A tryptophan lies on one strand of this target, flanked by a valine, an aspartate and an isoleucine, with a short helix close by. The target is a precorrin-2 dehydrogenase/sirohydrochlorin ferrochelatase family protein from Thiomicrorhabdus chilensis, and the starting design was a 68-residue, three-helix minibinder modelled against that patch. All structures and outcomes here are computed predictions and may not reflect real binding.

Target: MEHLPILVNLKGKHCLVVGGGEEAANKADLLIRAGAILTVIAPHMSEAMRKHLSAGHIVWDIEQFSAEAMSHVPRPCFVVSVAENASINRAVARYCQQHHILVSLLGEREQSNFLFFNED

Starting design: MDSFKGRDSKEYLPRIAKRIKNLTNLEIAAEALEIYEEALEEAKDLPEEYRSILRGIIDELKKRLASR

Folding the sequences together gives this model.
């Protein structure tokens, strides 16, 4: 199976990050630099993610991901899940499949629709 | 960032306030309050519109914690 490399301009596009840890903050940084309007769903945030909040680059949705939580979030074009809990990653993947949303799941290359450059 | 102004407080601030009112885990609410208070202090050089959003969220968190 081959991957198609692309360059994406996310200016004005809504994206979602699930997770608040250091790796979530790294993915958030990439999306912010690409111009995304970013929502982060997480019950806790690392120092790095808090920097994004302080700088005005994210909207923080204070809680664990659930399909119900998505009723209050504008439809994202991309979702990135870096949740450490496998059941959360599965819930995100199922939601994105049902709603035809492109998803990247950390550590789940086979279930991801896209990967970040230099991501193994 | 101009994008947060366009998307902005009219749409998602009320949504965040509603979620705060429904938070059942008050430890998460208390931690979030500390994070937002720090964020407001660090955002002193950002537009007043954003700072006003942060203050609104802080107020809702305080109300939620006071109602326990």
């Amino acid at each position: 199976m081959e991957h198609l490399p692309i360059l994406v301009n996310l200016k004005g596009k809504h994206c979602l990050v699930v997770g608040g840890g250091e790796e979530a903050a790294n993915k958030a940084d990439l999306l912010i630099r690409a111009g995304a309007i970013l929502t982060v769903i997480a019950p806790h945030m690392s120092e790095a993610m808090r920097k994004h909040l302080s700088a005005g680059h994210i909207v923080w949705d204070i809680e664990q991901f659930s399909a119900e939580a998505m009723s209050h979030v504008p439809r994202p074009c991309f979702v990135v899940s870096v949740a450490e809990n496998a059941s959360i990653n599965r819930a995100v993947a199922r939601y994105c499949q049902q709603h035809h949303i492109l998803v990247s799941l950390l550590g789940e290359r086979e279930q991801s629709n896209f990967l970040f450059f230099n991501e193994d | 960032m101009d994008s947060f102004k366009g998307r902005d407080s009219k749409e998602y601030l009320p949504r965040i306030a509603k979620r705060i009112k429904n938070l059942t885990n008050l430890e998460i609410a208390a931690e979030a309050l500390e994070i937002y208070e720090e964020a407001l202090e660090e955002a002193k050089d950002l537009p007043e519109e954003y700072r006003s959003i942060l203050r609104g969220i802080i107020d809702e968190l305080k109300k939620r914690l006071a109602s326990r």

The tryptophan is the target's Trp60, initially covered by Ala32, Ile35 and Tyr36 from the binder's second helix. Each trial changed the best design so far, called the parent.

## Trial 1: K18G/R19I

With K18G/R19I, predicted binding got much better. Arg19, on the binder's first helix, had formed salt bridges with the target's Asp61 and Glu63. Ile19 gave those up but still lay against both residues, and it reached the target's Ile62 and His72. The binder's Ile28 also settled onto the target's Pro43. A snug hydrophobic fit may be worth more here than exposed charge pairs, although Gly18, which like the lysine made no lasting contact, could have contributed. Both changes were kept.

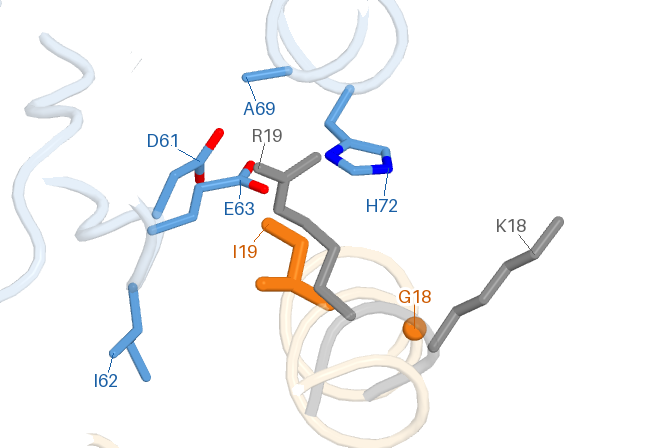
R19I and K18G near the target's Asp61, Ile62, Glu63, Ala69 and His72, with old side chains in gray, new ones in orange and target residues in blue. Throughout, dashed lines are the polar contacts of just the one model drawn; some don't hold up in repeat predictions, and the text doesn't count them.

## Trial 2: L23F/I28L/E38K

Between the parent and L23F/I28L/E38K, the parent was by far the better predicted binder. Its Leu23 had grazed the target's Ile62, its Ile28 had rested on Pro43, and its Glu38 had no regular partner. The variant could not be placed reliably on the target, so the responsible change remained unknown.

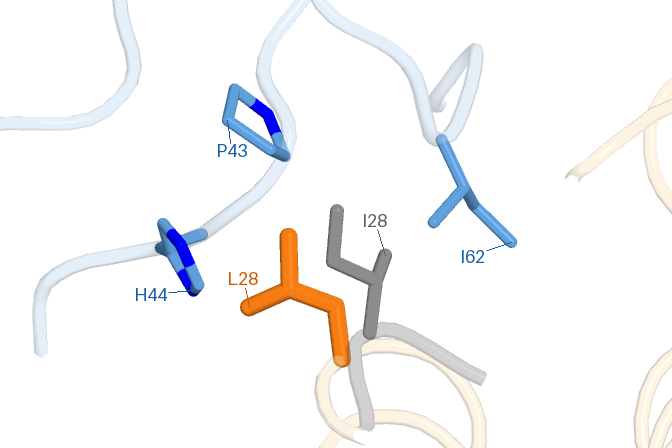
I28L overlaid on the parent's pose, near the target's Pro43, His44 and Ile62.

## Trial 3: I20V

The computed effect of I20V was a large reduction in binding. Ile20, on the binder's first helix, had pressed against the target's Ile62, which valine hardly reached. Valine is only one carbon smaller, so this hydrophobic contact seems to need the full length of the side chain.

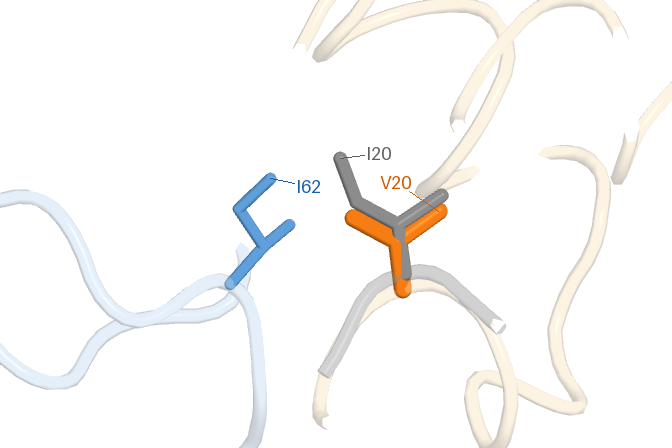
I20V beside the target's Ile62.

## Trial 4: A43G

The A43G variant showed much poorer predicted binding. Both alanine and glycine only brushed the target's Ser54, though farther off the binder's Arg15 lost its salt bridge to the target's Asp61. Glycine makes a backbone more flexible and may have loosened the binder's second helix.

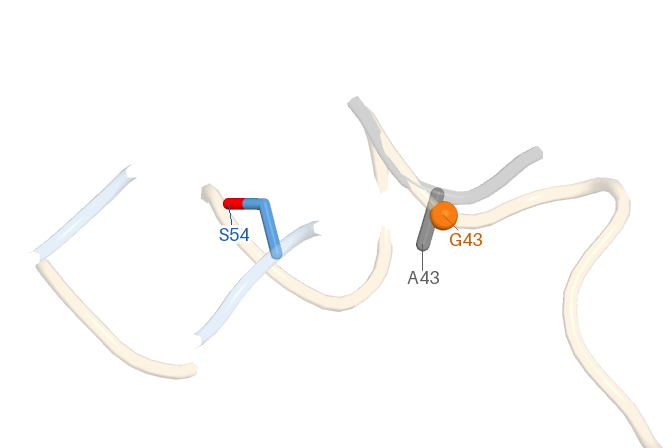
A43G beside the target's Ser54.

## Trial 5: E38A/A39E

Set against the parent, E38A/A39E was modelled as a far weaker binder. No dependable pose emerged. In the parent's second helix, Glu38 had no steady partner, while Ala39 sat against the target's Leu53 and Ser54. Crowding that spot with a larger, charged glutamate is the likelier cause, but the changes were not tested separately.

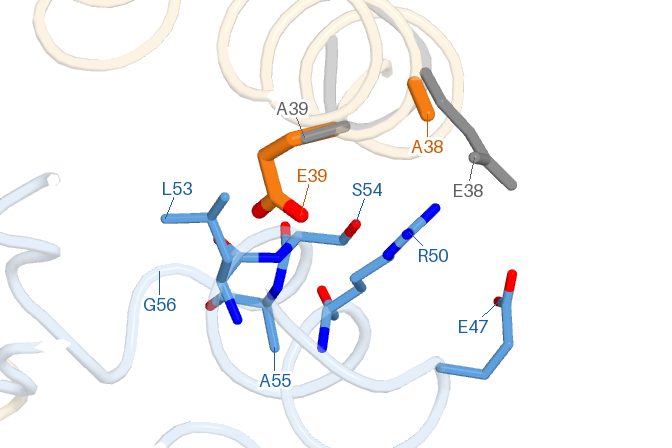
A39E and E38A overlaid on the parent's pose, near the target's Arg50, Leu53 and Ser54.

## Trial 6: R7I

Introducing R7I raised predicted binding. Arg7, in the binder's opening loop, had leaned on the target's Ile37, whereas Ile7 met Val59, a natural partner for a branched hydrocarbon. Nearby, the binder's Lys5 gained hydrogen bonds to the target's His57 and the backbone of Ala55, suggesting a better-seated loop. This variant became the parent.

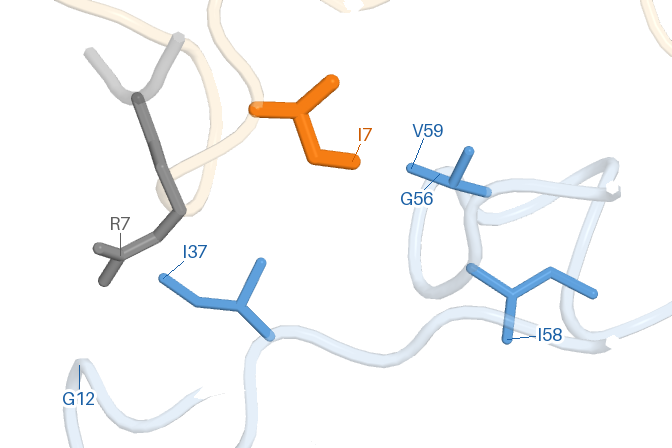
R7I near the target's Ile37, Gly56, Ile58 and Val59.

## Trial 7: Y12R/I19M

When it came to Y12R/I19M, modelled binding got much worse. Arg12 still touched the target's Val59, as tyrosine had, but Met19 missed His72. The binder's Lys5 lost its contacts, while its Leu61 picked up the target's Ile62. Two flexible side chains may have braced the first helix less well, and either could account for the drop.

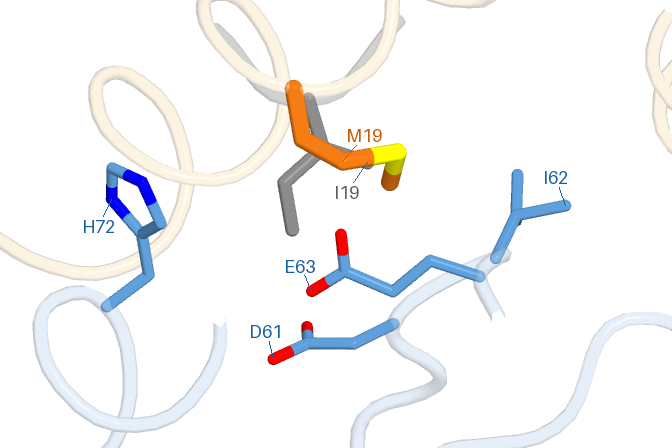
I19M near the target's Asp61, Ile62, Glu63 and His72.

## Trial 8: Y12I/I19V

Of the parent and Y12I/I19V, neither was clearly the better predicted binder. Ile12 stayed on the target's Val59, and Val19 held Ile62 and Glu63 while letting go of Asp61 and His72. The binder's Arg15 and Ile16 lost their salt bridge and packing, respectively, with Asp61. Those contacts thus looked dispensable, with branched hydrophobic residues apparently adequate at both changed positions. The parent stayed.

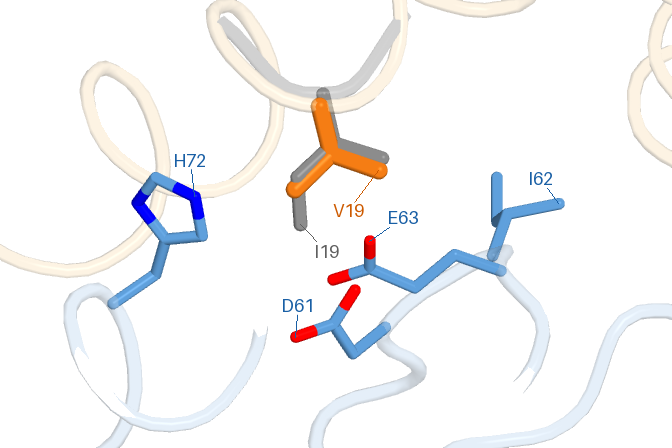
I19V near the target's Asp61, Ile62, Glu63 and His72.

## Trial 9: F4W/Y36V/S52A

Judged against the parent, F4W/Y36V/S52A sharply reduced predicted binding. The binder's Phe4 had lain on the target's Gly56, its Tyr36 had spanned Leu53, Trp60 and Ile62, and its Ser52 had made no persistent contact. The variant had no trustworthy pose. Shrinking the central tyrosine was a plausible cause, though not an isolated one.

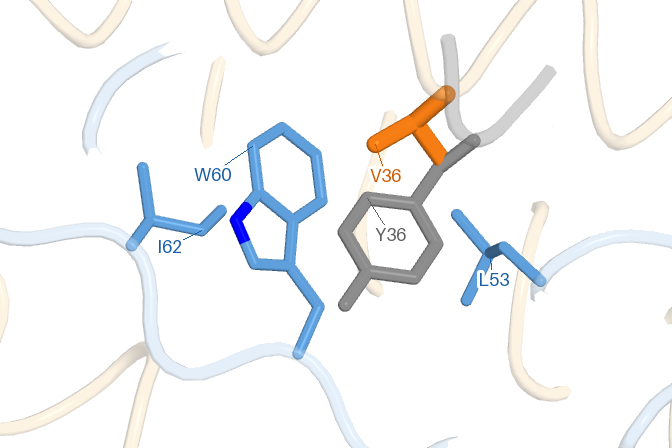
Y36V near the target's Leu53, Trp60 and Ile62.

## Trial 10: A43S

The A43S variant showed essentially unchanged predicted binding. Serine skimmed the target's Ser54 just as alanine had, while the binder's Lys5 and Ile16 slipped off the target's His57 and Asp61. Unlike glycine, serine retains a side-chain carbon, which may be enough to steady the helix. It was not carried forward.

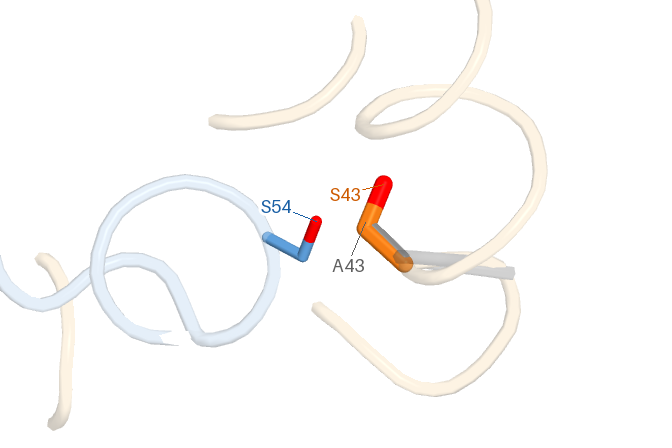
A43S beside the target's Ser54.

## Trial 11: F4W/I53M/K62E

Compared with the parent, F4W/I53M/K62E was a stronger predicted binder. Trp4 lay on the target's Gly56 like the phenylalanine before it, and added a hydrogen bond to its backbone, something tryptophan's ring NH makes possible. On the binder's third helix, Met53 came just within reach of the target's Val59, and position 62 remained out of contact.

The binder's Tyr12 also gained hydrogen bonds to the target's Trp60 backbone and Asp61. Its Ile16 moved from Asp61 to Ile62, and its Lys5 released the Ala55 backbone. No single change could be credited, and all three were kept.

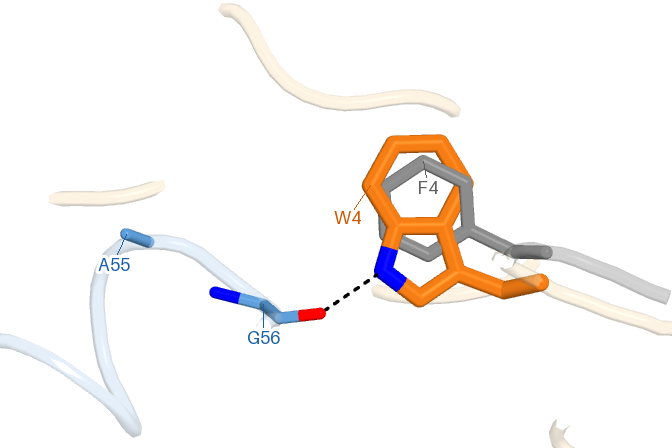
F4W beside the target's Ala55 and Gly56.

## Trial 12: P14E

Introducing P14E lowered predicted binding. Neither residue engaged the target, but the binder's Ile20 lost its hold on the target's Ile62. The proline may shape the first helix in a way that positions that contact.

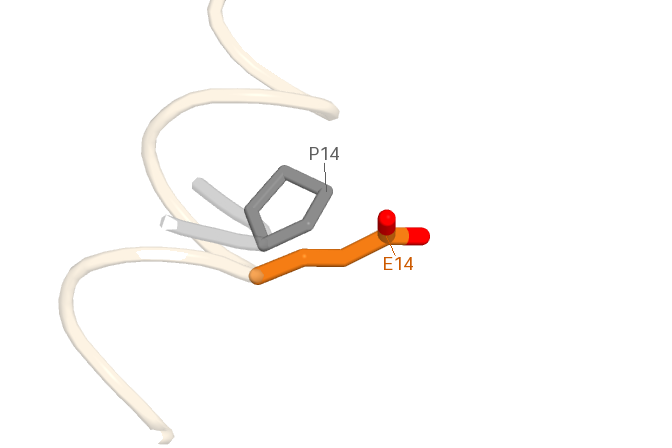
P14E, with no target residue close enough to draw.

## Trial 13: E42D/A43G

With E42D/A43G, computed binding got worse. The binder's Glu42 had hydrogen-bonded to the target's Ser54, which the shorter aspartate scarcely reached. Gly43 only grazed that serine, and the binder's Lys5 lost its bond to the target's His57. Since glycine alone had hurt an earlier parent, the aspartate's share was uncertain.

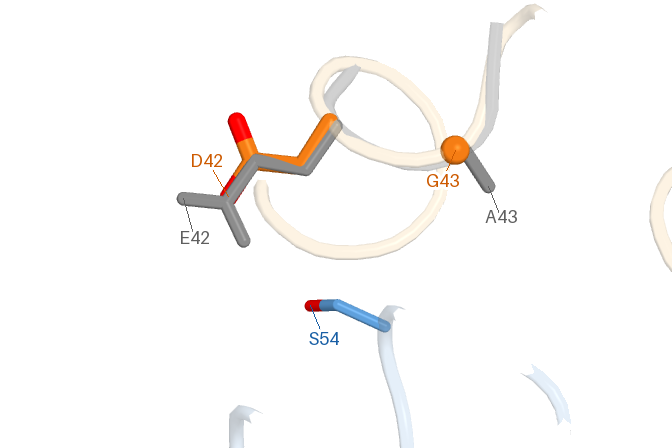
E42D and A43G beside the target's Ser54.

## Trial 14: A30R/Y36V

Of the parent and A30R/Y36V, the parent was predicted to bind far better. Position 30 made no steady contact either way. Val36 still touched the target's Trp60 but lost Leu53, and the binder shifted, breaking the hydrogen bonds from its Lys5 and Tyr12. Valine was probably too small to fill the tyrosine's place, though Arg30 could not be ruled out.

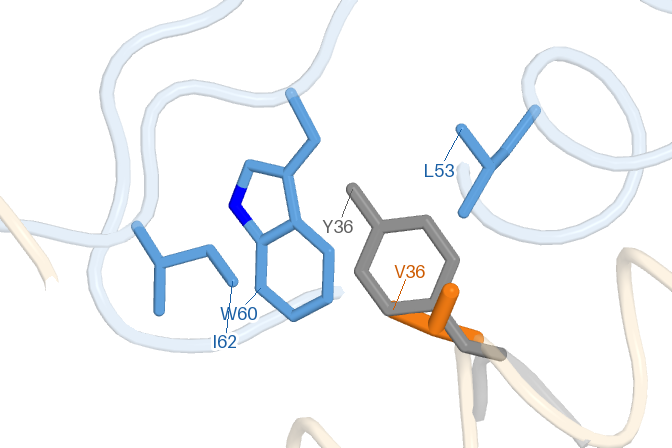
Y36V near the target's Leu53, Trp60 and Ile62.

## Trial 15: N22K

The modelled effect of N22K was a reduction in binding. Neither side chain at this spot on the binder's first helix had a target partner. The binder's Lys5 and Tyr12 lost hydrogen bonds to the target's His57 and Asp61, but the contacts did not reveal why.

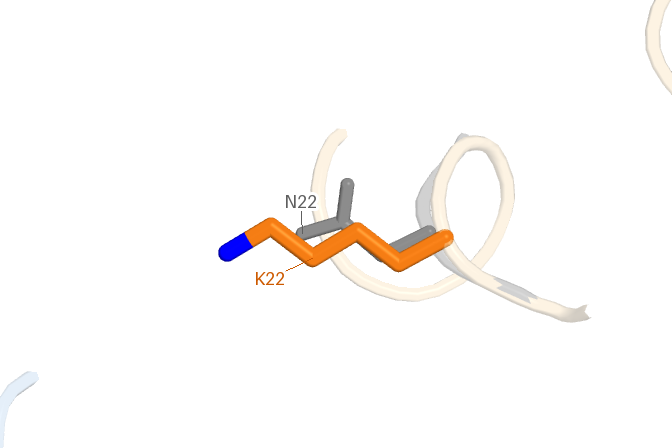
N22K, with no target residue close enough to draw.

## Trial 16: K21A/A43S

The K21A/A43S variant showed about the same predicted binding as the parent. Position 21 stayed clear of the target, and Ser43 again skimmed Ser54. In the binder's opening loop, Ser3 gained hydrogen bonds to the target backbone at Ala36 and Leu38, while Trp4 and Lys5 lost theirs, perhaps an even trade. The parent stayed.

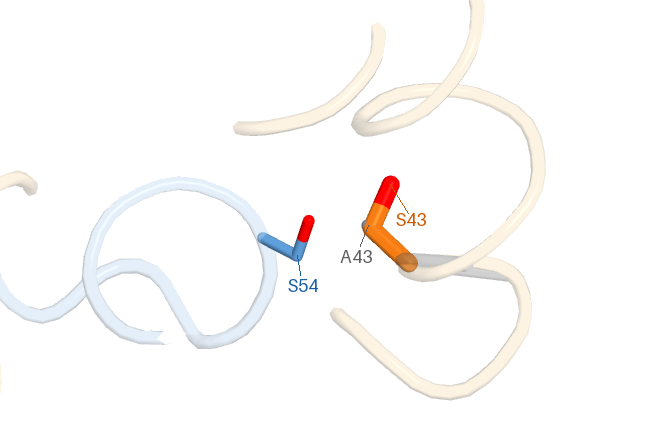
A43S beside the target's Ser54.

## Trial 17: Y36I

Set against the parent, Y36I was a much weaker predicted binder. The binder's Tyr36 had bridged the target's Leu53 and Trp60, and with isoleucine no convincing pose was found. This lone change, in line with both valine variants, suggested that the site needs the ring's breadth and that hydrophobicity alone is not enough.

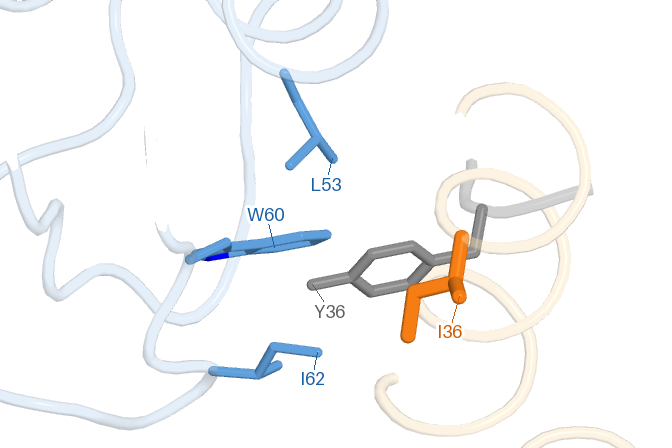
Y36I near the target's Leu53, Trp60 and Ile62.

## Trial 18: R15F/E31I

Introducing R15F/E31I greatly lowered predicted binding. The binder's Arg15 had paired with the target's Asp61 and hydrogen-bonded to the His72 backbone, while its Glu31 had paired with Arg50 and hydrogen-bonded to His44. Neither replacement can make such bonds, which may explain why the variant had no reliable pose, although their separate costs were unknown.

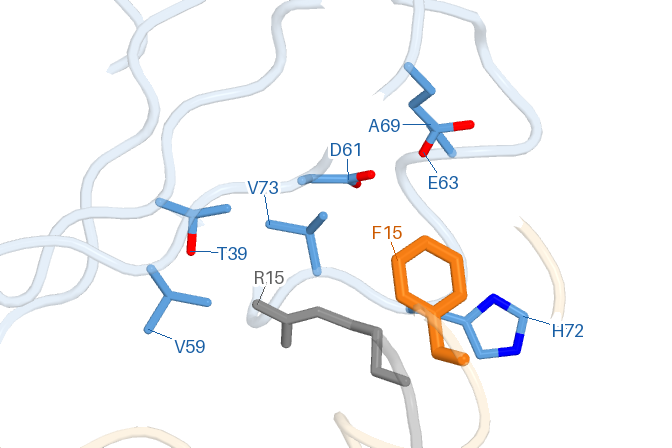
R15F near the target's Asp61, Glu63, Ala69 and His72.

## What the predictions favor

The best design came from trial 11 and carried F4W/R7I/K18G/R19I/I53M/K62E. It had a confidently modelled interface and was predicted to bind far better than the start.

Final design: MDSWKGIDSKEYLPRIAGIIKNLTNLEIAAEALEIYEEALEEAKDLPEEYRSMLRGIIDELEKRLASR

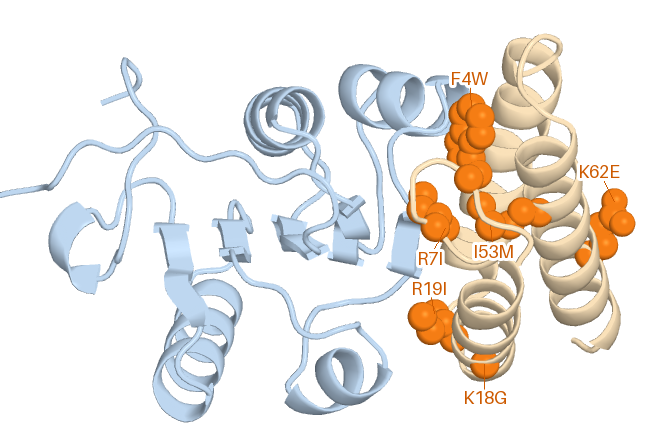
The final complex, with the target in pale blue, the binder in pale orange and side chains that differ from the start as orange spheres.

The predictions favor a hydrophobic center, with the binder's Tyr36 across the target's Leu53 and Trp60, supported by Ala32, Ile35 and a small Ala39. The target's Ile62 is best met by a full-length isoleucine at binder position 20, with a branched hydrophobic residue at 19. In the binder's opening loop, isoleucine at 7 suits the target's Val59, and tryptophan at 4 fits over Gly56, though its own benefit was never isolated.

Around that center, they favor retaining the binder's polar links: Arg15 to Asp61 and His72, Glu31 to His44 and Arg50, and Glu42 to Ser54. They argue against smaller aliphatic residues at 36, valine at 20, glycine at 43 and probably a bulky charge at 39. Even the binder's Pro14 and Asn22, which had no steady hold on the target, were predicted to be better left as they were.